Student: The target is 3-dehydroquinate dehydratase from Enterobacterales, possibly just one domain: MRMPAGVKVIMSNHDFHKTPAQEDIIYRLRRMQDLGADLPKIAVMPQSPQDVLTLLAATLTMKEKYATRPLITMSMANPWR

The starting antibody Fv is: VH: QVQLVQSGAEVKKPGSSVKVSCKASGGSFSNRLISWVRQAPGQGLEWMGWIFPKNGVTNYAQKFQGRVIITADESSNTAYMELNSLKSEDTAVYYCAKLIFPGVRVPGDDEDEDIDIWGQGTMVTVSS VL: DIVLTQTPLSLPVSLGDQASISCRSSQSYVDFDGNSSLHWYLQKPGQSPKLLIYKASNRYSGVPDRFSGSGSGTDFTLKISRVEAEDLGVYFCSQSDGDLAVTFGAGTKLELK

A model of the two together, with the target as the first chain:
């Protein structure tokens, strides 16, 4: 399917209860990219400070190895508080 | 059959604040995004924000950022919307609602349910 | 910000007419499985909005089959095959963006000629 010029396809996945494993985060972002999203986004809920590090590591790997467009990764809370 | 029941009508003076409550009955709302939507007389619908009561995560419409505070008390199954620094243009019916958000994952399910529920609305009148 | 443009803003009809309402979004917003976030509501005087169509084309429980939704991407249409008196009121489309912020269209008043 073709969109009119200047129209972006924004694709999102939100998890309000947990942070998936690093490889699952990368899988979801790659799937959105492969499905034609102009802006893949994932937002996840940390249950520990380690979950924030997991998301950051997934983001770095995605950006360095696989990403061909901008992406958004978000940890929805601050577990250090 | 979850129902959302809101607090009664309020009359407020400019510069004051209002806090409207929204109680879920017939089930829990803690694993659902609860939105607040207002409608000025004769006007359209205006989304104000939502809360995920289980963990307190919120999102506010930019227009209301800094004036609106949405909270929830999971133990009483009640959400609240507080709007500060009231002006006459804030006169409206305020609704709480569970809206359908595709692609949201919540506890106990792989995805949030495709259920749409609106409270009865709360008239807030701001006048001198 | 999403811009949702509804047309027409007023739609005079006779009972039994077919009615068609358009909603156009500035961007395409879908979930991980390709589901649209575009929904259609009817609001009758003195009532809360009632959902008619969700995710562009799915009829909500209890909604008569004379209501149908279609479209994808940025262009969406609600159709009523044969307008009945109970269908009169204001129709709104809504859409959520990538941060799950919601926008409503300005509304279309379906009214008798």
């Amino acid at each position: 399917m073709r969109m009119p010029a200047g129209v972006k396809v924004i694709m999102s996945n939100h998890d309000f209860h947990k942070t998936p494993a690093q490889e699952d985060i990368i899988y979801r972002l790659r799937r959105m990219q492969d499905l034609g999203a102009d802006l893949p986004k994932i937002a996840v809920m940390p249950q520990s400070p380690q979950d924030v590090l997991t998301l950051l590591a997934a983001t770095l790997t995605m950006k360095e190895k696989y990403a061909t467009r901008p992406l958004i990764t978000m940890s929805m809370a601050n577990p250090w508080r | 059959q979850v129902q959302l029941v809101q607090s009664g009508a309020e009359v407020k003076k400019p510069g004051s604040s209002v806090k409207v409550s929204c109680k879920a009955s017939g089930g829990s709302f803690s694993n659902r995004l609860i939105s607040w939507v207002r409608q000025a007389p004769g006007q359209g619908l205006e989304w104000m924000g939502w809360i995920f009561p289980k963990n307190g995560v919120t999102n506010y419409a930019q227009k209301f950022q800094g004036r609106v505070i949405i909270t929830a008390d999971e133990s009483s199954n009640t959400a609240y919307m507080e709007l500060n620094s009231l002006k006459s243009e804030d006169t409206a019916v305020y609704y709480c609602a569970k809206l359908i958000f595709p692609g949201v994952r919540v506890p106990g399910d792989d995805e949030d349910e495709d259920i749409d529920i609106w409270g009865q609305g709360t008239m807030v009148t701001v006048s001198s | 910000d999403i811009v949702l443009t509804q047309t027409p803003l007023s739609l005079p009809v006779s009972l039994g007419d077919q009615a068609s309402i358009s909603c156009r979004s500035s961007q395409s917003y879908v979930d991980f499985d390709g589901n649209s976030s575009l929904h259609w509501y009817l609001q009758k005087p003195g009532q809360s909005p009632k959902l008619l169509i969700y995710k562009a084309s799915n009829r909500y429980s209890g909604v008569p089959d004379r209501f149908s939704g279609s479209g994808s991407g940025t262009d969406f249409t609600l159709k009523i095959s044969r307008v009945e008196a109970e269908d009169l009121g204001v129709y709104f489309c809504s859409q959520s963006d990538g941060d799950l912020a919601v926008t409503f269209g300005a509304g279309t008043k379906l009214e008798l000629k």

Where do they meet?

Tutor: VL CDR1 runs along the target's Lys8 to Ser12 and reaches a helix bearing Arg28 and Arg31. VH and VL CDR3 gather around the target's His14 and Phe16. Numbering is sequential along each chain; binder residues carry VH or VL, and unlabelled ones are the target's. All structures, and all gains or losses in binding, are computed rather than measured.

Student: VH Arg105 pairs with Asp15, and VL Leu100 rests against His14 and Phe16. Would VH p.Arg105His with VL p.Leu100Tyr outcompete the starting design?

Tutor: No, it is predicted to lose badly. No reliable binding arrangement emerges, so neither change can be singled out.

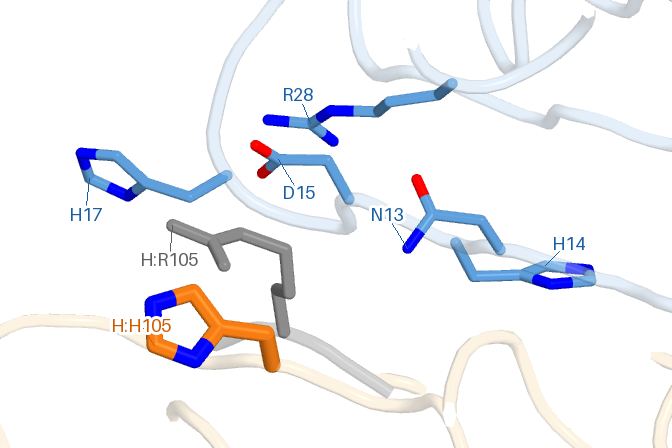
VH p.Arg105His near Asn13, His14 and Asp15, with the old side chain gray, the new orange and target residues blue. These views use one predicted model apiece and draw its polar contacts as dashes; the description keeps to bonds found in a majority of the models.

Student: VL Asp31 only grazes Met11 and Ser12. How does VL p.Asp31Pro compare?

Tutor: It probably underperforms by far, and its placement is uncertain. Proline may distort a loop whose neighbouring residues bond to the target's backbone.

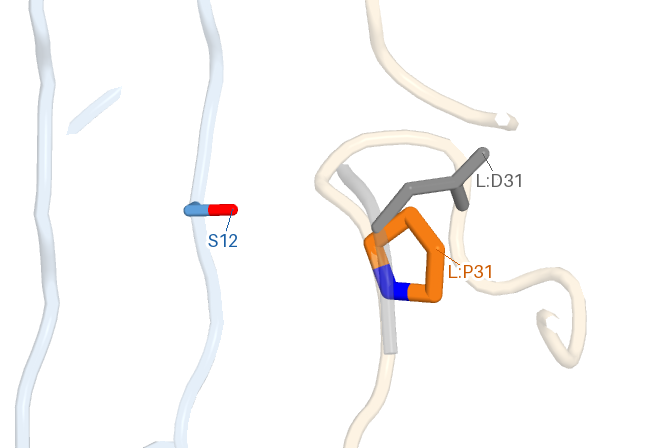
VL p.Asp31Pro beside Ser12.

Student: VL Val30 lies against Met11 and makes backbone hydrogen bonds with Ile10 and Ser12. Does binding survive VL p.Val30Leu?

Tutor: Yes, predicted binding improves, making this the running best. Those contacts persist, and VH Asp109 gains a salt bridge to Lys18. Leucine may fit better against Met11, though the local contacts don't show why.

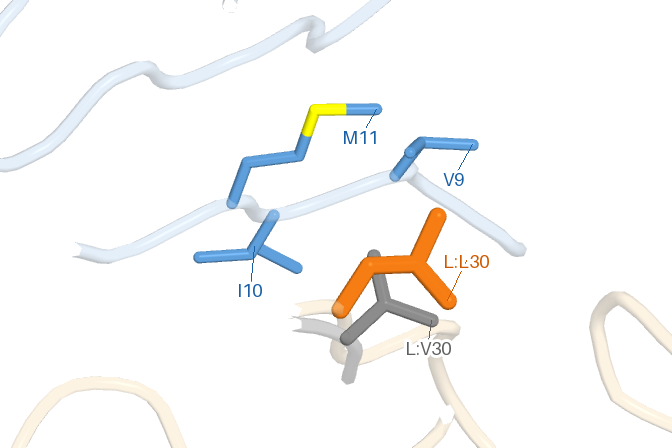
VL p.Val30Leu with Val9, Ile10 and Met11.

Student: VH Phe52 touches Phe16, and VL Asp31 skims the strand. Does VH p.Phe52Val with VL p.Asp31Glu improve binding?

Tutor: No, computed binding declines sharply. Both keep their contacts, but the Lys18 salt bridge and backbone bonds to Lys8 and Phe16 disappear. Valine may cover Phe16 poorly, or glutamate may unsettle its loop.

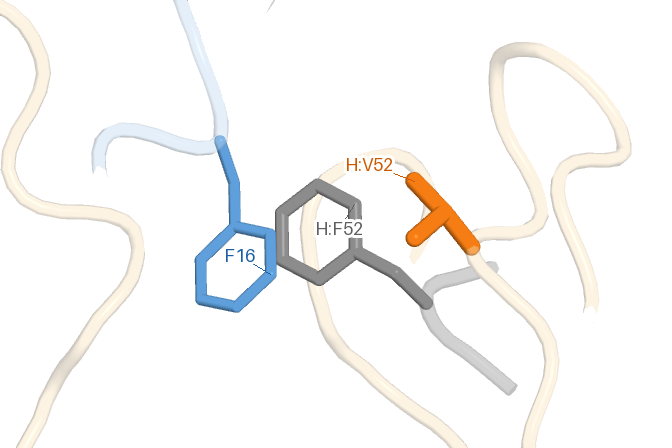
VH p.Phe52Val beside Phe16.

Student: VL Leu30 meets Met11, and VL Leu100 meets His14 and Phe16. Is VL p.Leu30Tyr with VL p.Leu100Ser tighter or looser?

Tutor: Much looser, by prediction, with no dependable model of the complex. Tyrosine might crowd the strand, or serine leave Phe16 exposed.

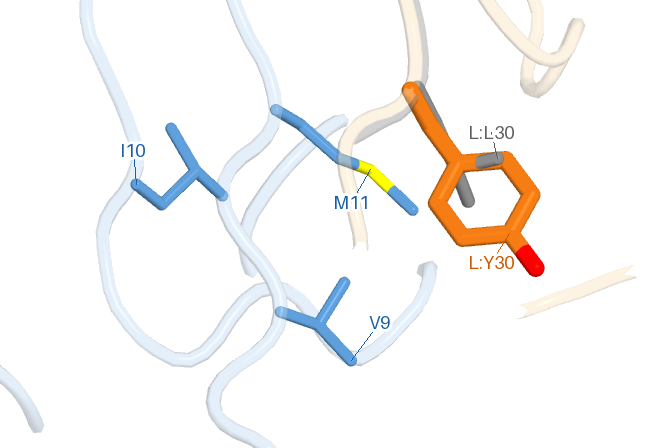
VL p.Leu30Tyr with Val9, Ile10 and Met11.

Student: VL Asp33 forms a salt bridge with Arg31. Is VL p.Asp33Phe bad news, alongside VL p.Leu30Val against Met11?

Tutor: Yes, binding is expected to weaken. Valine keeps the strand contacts, while phenylalanine hardly reaches Arg31. Losing the charge pair may hurt, but this design also undoes the earlier gain.

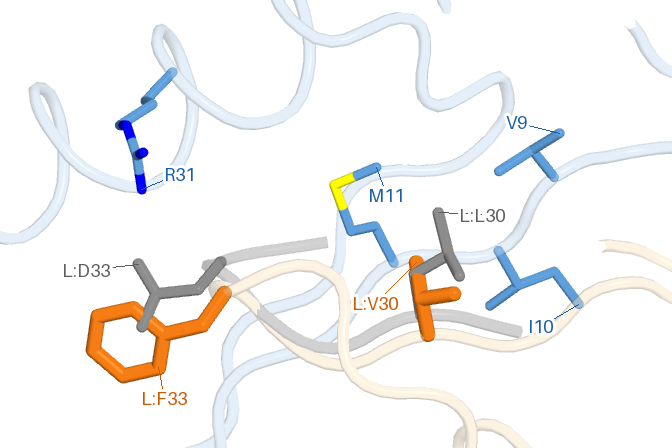
VL p.Leu30Val and VL p.Asp33Phe with Met11 and Arg31.

Student: Would VL p.Leu100Lys, replacing the leucine against His14 and Phe16, outcompete the running best?

Tutor: No, it would plausibly lose. The binder shifts, and lysine leaves both rings, just brushing Lys41. A positive charge probably suits neither that hydrophobic spot nor the neighbouring lysine.

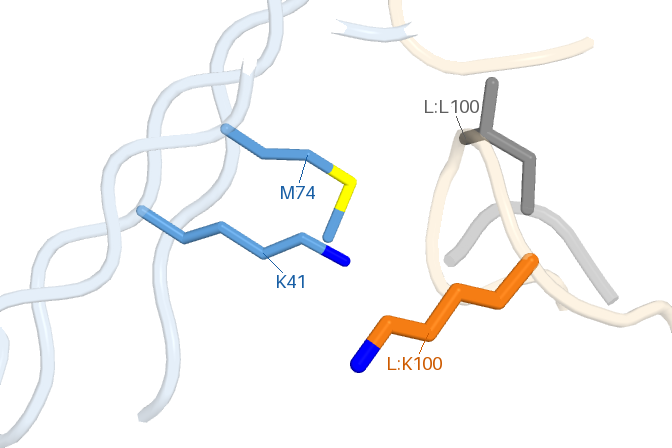
VL p.Leu100Lys near Lys41 and Met74, with the old binder laid onto the new pose.

Student: VH Leu33 touches Phe16, and VH Gly103 bonds to His14's backbone. How does VH p.Leu33Phe with VH p.Gly103Arg fare?

Tutor: It probably underperforms. Phenylalanine still meets Phe16, but the binder moves, arginine loses the His14 bond and only grazes His17, and VH Val104 leaves Phe16. Added bulk at either position could be responsible.

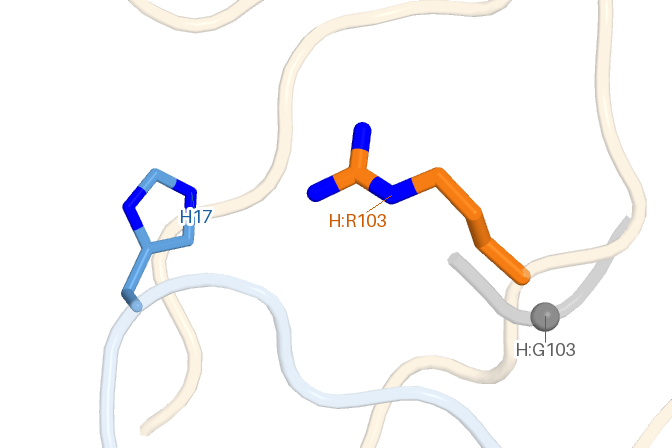
VH p.Gly103Arg beside His17.

Student: VH Gly103 holds His14's backbone, and VH Val104 touches Phe16. Does binding survive VH p.Gly103Asn with VH p.Val104Thr?

Tutor: Yes, it improves in the prediction, and this becomes the running best. Asparagine keeps the His14 bond and adds a hydrogen bond to Ser12; threonine still meets Phe16. VH Arg105 trades its backbone bonds with His14 and Phe16 for one to Asn13. The Ser12 bond may help, though neither change is tested alone.

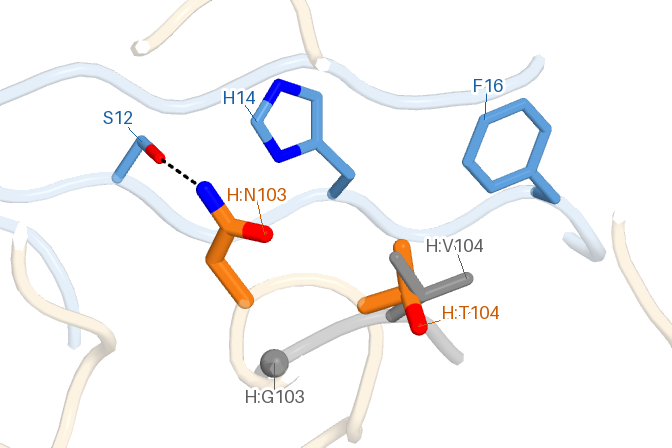
VH p.Gly103Asn and VH p.Val104Thr with Ser12, His14 and Phe16.

Student: VH Asn55 now bonds to Phe16's backbone, and VH Pro107 leans on Arg28. Does VH p.Asn55Leu with VH p.Pro107Phe improve binding?

Tutor: No, predicted binding falls steeply, and the binder finds no convincing position. Leucine's side chain cannot hydrogen-bond, and losing proline may loosen the loop; either could matter.

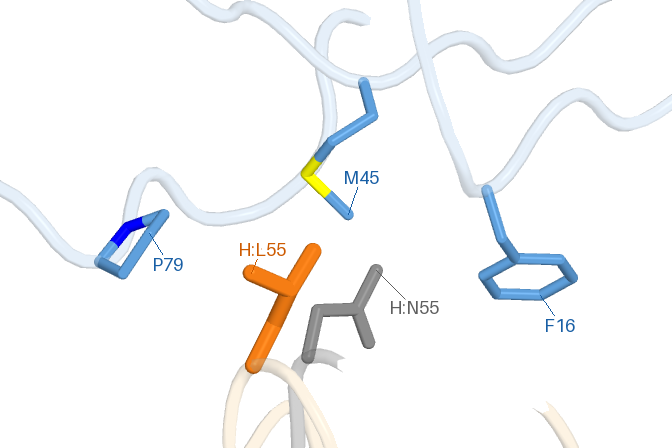
VH p.Asn55Leu with Phe16, Met45 and Pro79.

Student: VL Gln27 lightly brushes Lys8 and Ile10, while VL Leu100 covers His14 and Phe16. Is VL p.Gln27Met with VL p.Leu100Ile tighter or looser?

Tutor: Far looser, as modelled. Methionine settles against Ile10 and isoleucine retains both rings, yet VH CDR3 loses contacts with Asn13, Phe16 and Arg28. Isoleucine's shape might disturb that loop, though methionine could contribute.

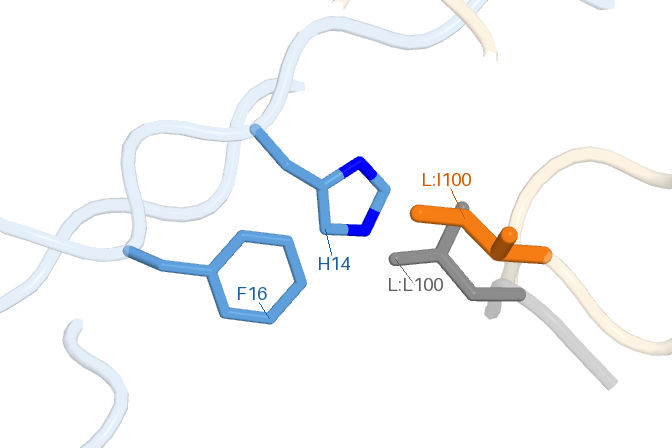
VL p.Leu100Ile with His14 and Phe16.

Student: VH Leu33 and VL Leu100 both touch Phe16. Is VH p.Leu33Trp with VL p.Leu100Met bad news?

Tutor: Yes, the predicted loss is large. Both still touch Phe16, but VH Asn103 loses its bonds to Ser12 and His14. Reshaping this cluster may displace VH CDR3.

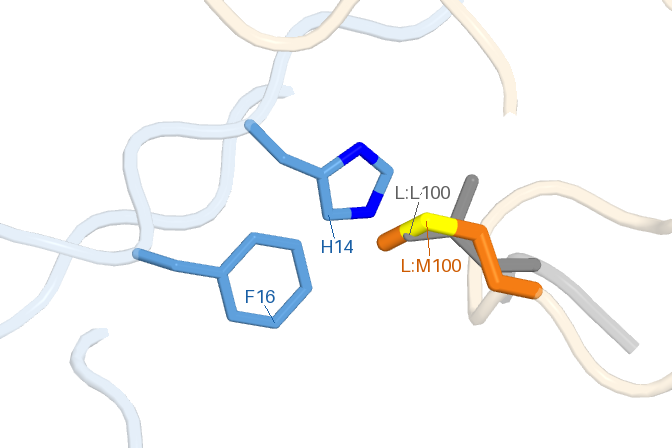
VL p.Leu100Met with His14 and Phe16.

Student: VL Leu30 lies on Met11, and VL Asp33 pairs with Arg31. Would VL p.Leu30Phe with VL p.Asp33Gly outcompete the running best?

Tutor: No, it would plausibly lose by a wide margin. Phenylalanine reaches Met1 and Val9 too, but glycine makes no lasting contact. The missing salt bridge may outweigh the extra packing, or the ring may fit poorly.

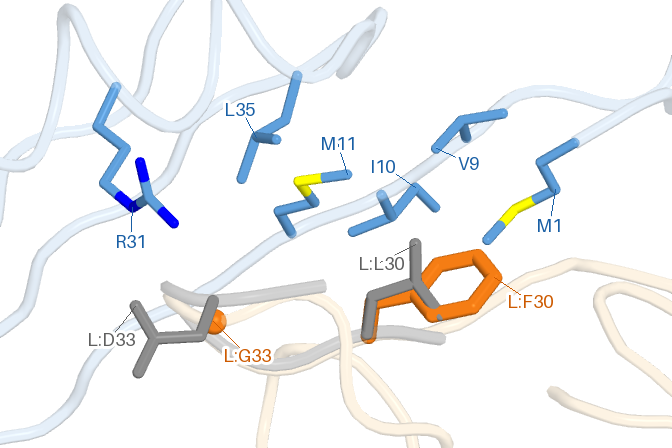
VL p.Leu30Phe and VL p.Asp33Gly with Met1, Val9, Met11 and Arg31.

Student: How does VL p.Leu30Ile compare, where leucine touches Met11 and bonds to Ile10 and Ser12?

Tutor: It probably does far worse. Isoleucine adds contact with Val9 but loses the Ser12 backbone bond. Like valine, it branches close to the backbone, which may suit this spot less well.

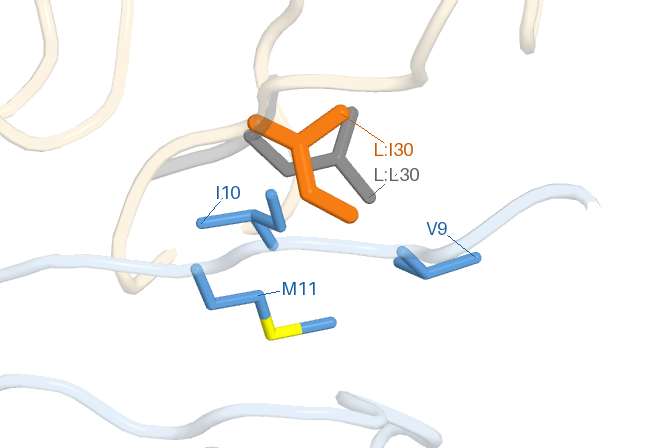
VL p.Leu30Ile with Val9, Ile10 and Met11.

Student: Does binding survive VL p.Leu100His, in place of the leucine on His14 and Phe16?

Tutor: No, it is predicted to weaken greatly. Histidine touches both and hydrogen-bonds to His14, but the backbone bonds from VH Asn103 to His14 and VL Leu30 to Ser12 vanish. The polar ring seems to gain its bond at its neighbours' expense.

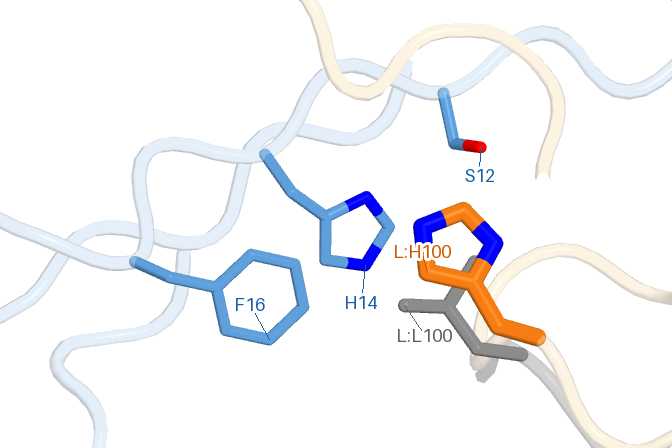
VL p.Leu100His with Ser12, His14 and Phe16.

Student: VL Gln27 skims Lys8 and Ile10; VL Phe32 lies against Tyr27, Arg28 and Arg31. Does VL p.Gln27Arg with VL p.Phe32Leu improve binding?

Tutor: Yes, computed binding improves, and both join the running best. Arginine lies along Met3 and Ile10 and hydrogen-bonds to Val7's backbone. Leucine nestles among Asn13, Arg28 and Met32, with a backbone bond to Arg31. Longer reach, a snugger fit, or both may explain it.

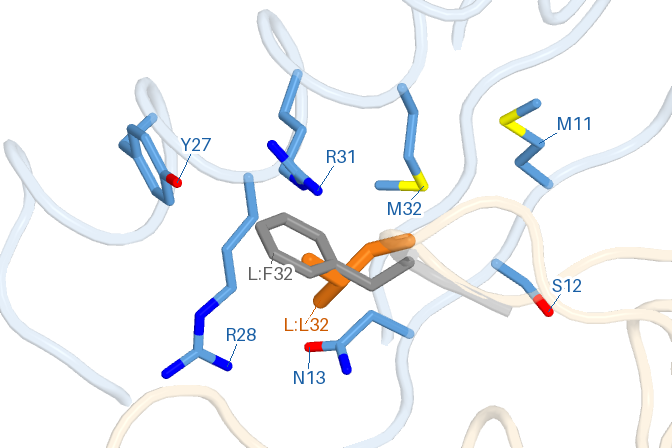
VL p.Phe32Leu with Asn13, Tyr27, Arg28, Arg31 and Met32.

Student: VH Arg105 has a backbone bond to Asn13. Is VH p.Arg105Asn tighter or looser?

Tutor: Neither; predicted affinity is about the same, so arginine stays. The bond persists, suggesting that the side chain matters little at this stage.

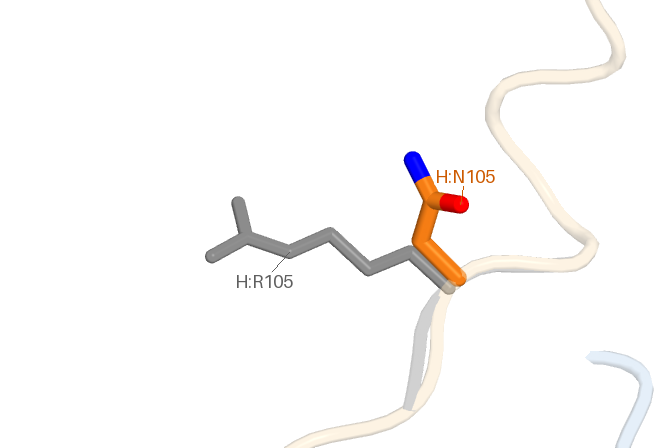
VH p.Arg105Asn, with no target residue close enough to draw.

Student: VL Tyr29 rests on Ile10. Is VL p.Tyr29Leu bad news?

Tutor: Yes, binding is expected to drop heavily. Leucine has no steady partner, and the binder shifts toward Met45, losing contacts with Ser12 and Phe16. The ring probably helps hold the binder in register.

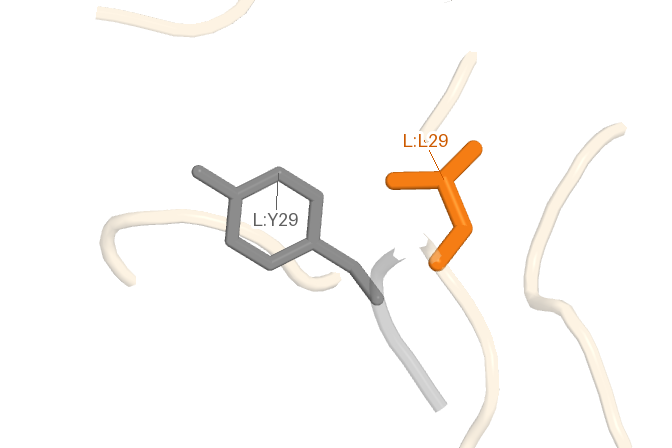
VL p.Tyr29Leu, with the old binder laid onto the new pose and no target residue close enough to draw.

Student: Which design is best overall?

Tutor: The one combining VH p.Gly103Asn and p.Val104Thr with VL p.Gln27Arg, p.Val30Leu and p.Phe32Leu. It is predicted to bind far better than the start, with a confidently modelled interface: VH: QVQLVQSGAEVKKPGSSVKVSCKASGGSFSNRLISWVRQAPGQGLEWMGWIFPKNGVTNYAQKFQGRVIITADESSNTAYMELNSLKSEDTAVYYCAKLIFPNTRVPGDDEDEDIDIWGQGTMVTVSS VL: DIVLTQTPLSLPVSLGDQASISCRSSRSYLDLDGNSSLHWYLQKPGQSPKLLIYKASNRYSGVPDRFSGSGSGTDFTLKISRVEAEDLGVYFCSQSDGDLAVTFGAGTKLELK

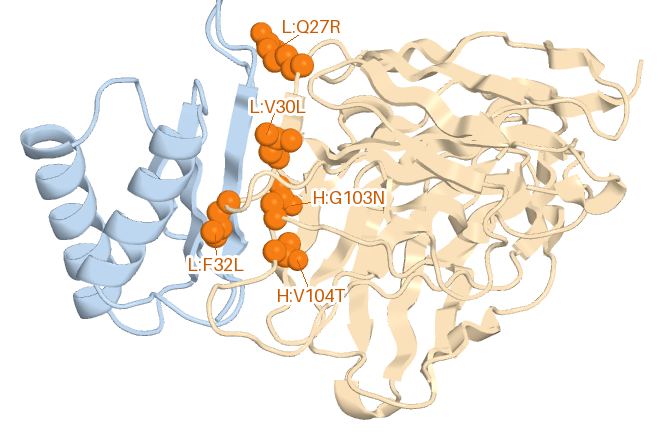
The final complex, target pale blue and binder pale orange, with side chains that differ from the start as orange spheres.

Student: So what does this target want?

Tutor: The predictions favor backbone pairing with Lys8, Ile10 and Ser12 through VL Ser28 and VL Leu30, with VL Tyr29's ring on Ile10. Around Phe16, they favor keeping VH Leu33, VH Trp50, VH Phe52 and VL Leu100, with VH Asn55 bonding to its backbone. The best design also has acidic VL Asp33 and VL Asp99 facing Arg31 and Lys41, plus two pairs supported only jointly: small, polar VH Asn103 and VH Thr104, and long VL Arg27 with aliphatic VL Leu32.

They argue against valine or isoleucine at VL 30, proline at VL 31, leucine at VL 29, and lysine or histidine at VL 100. Larger rings at VH 33 and removal of VL Asp33 look unfavorable too, but only in combinations. Extra contacts seem to help little when they cost the existing backbone bonds.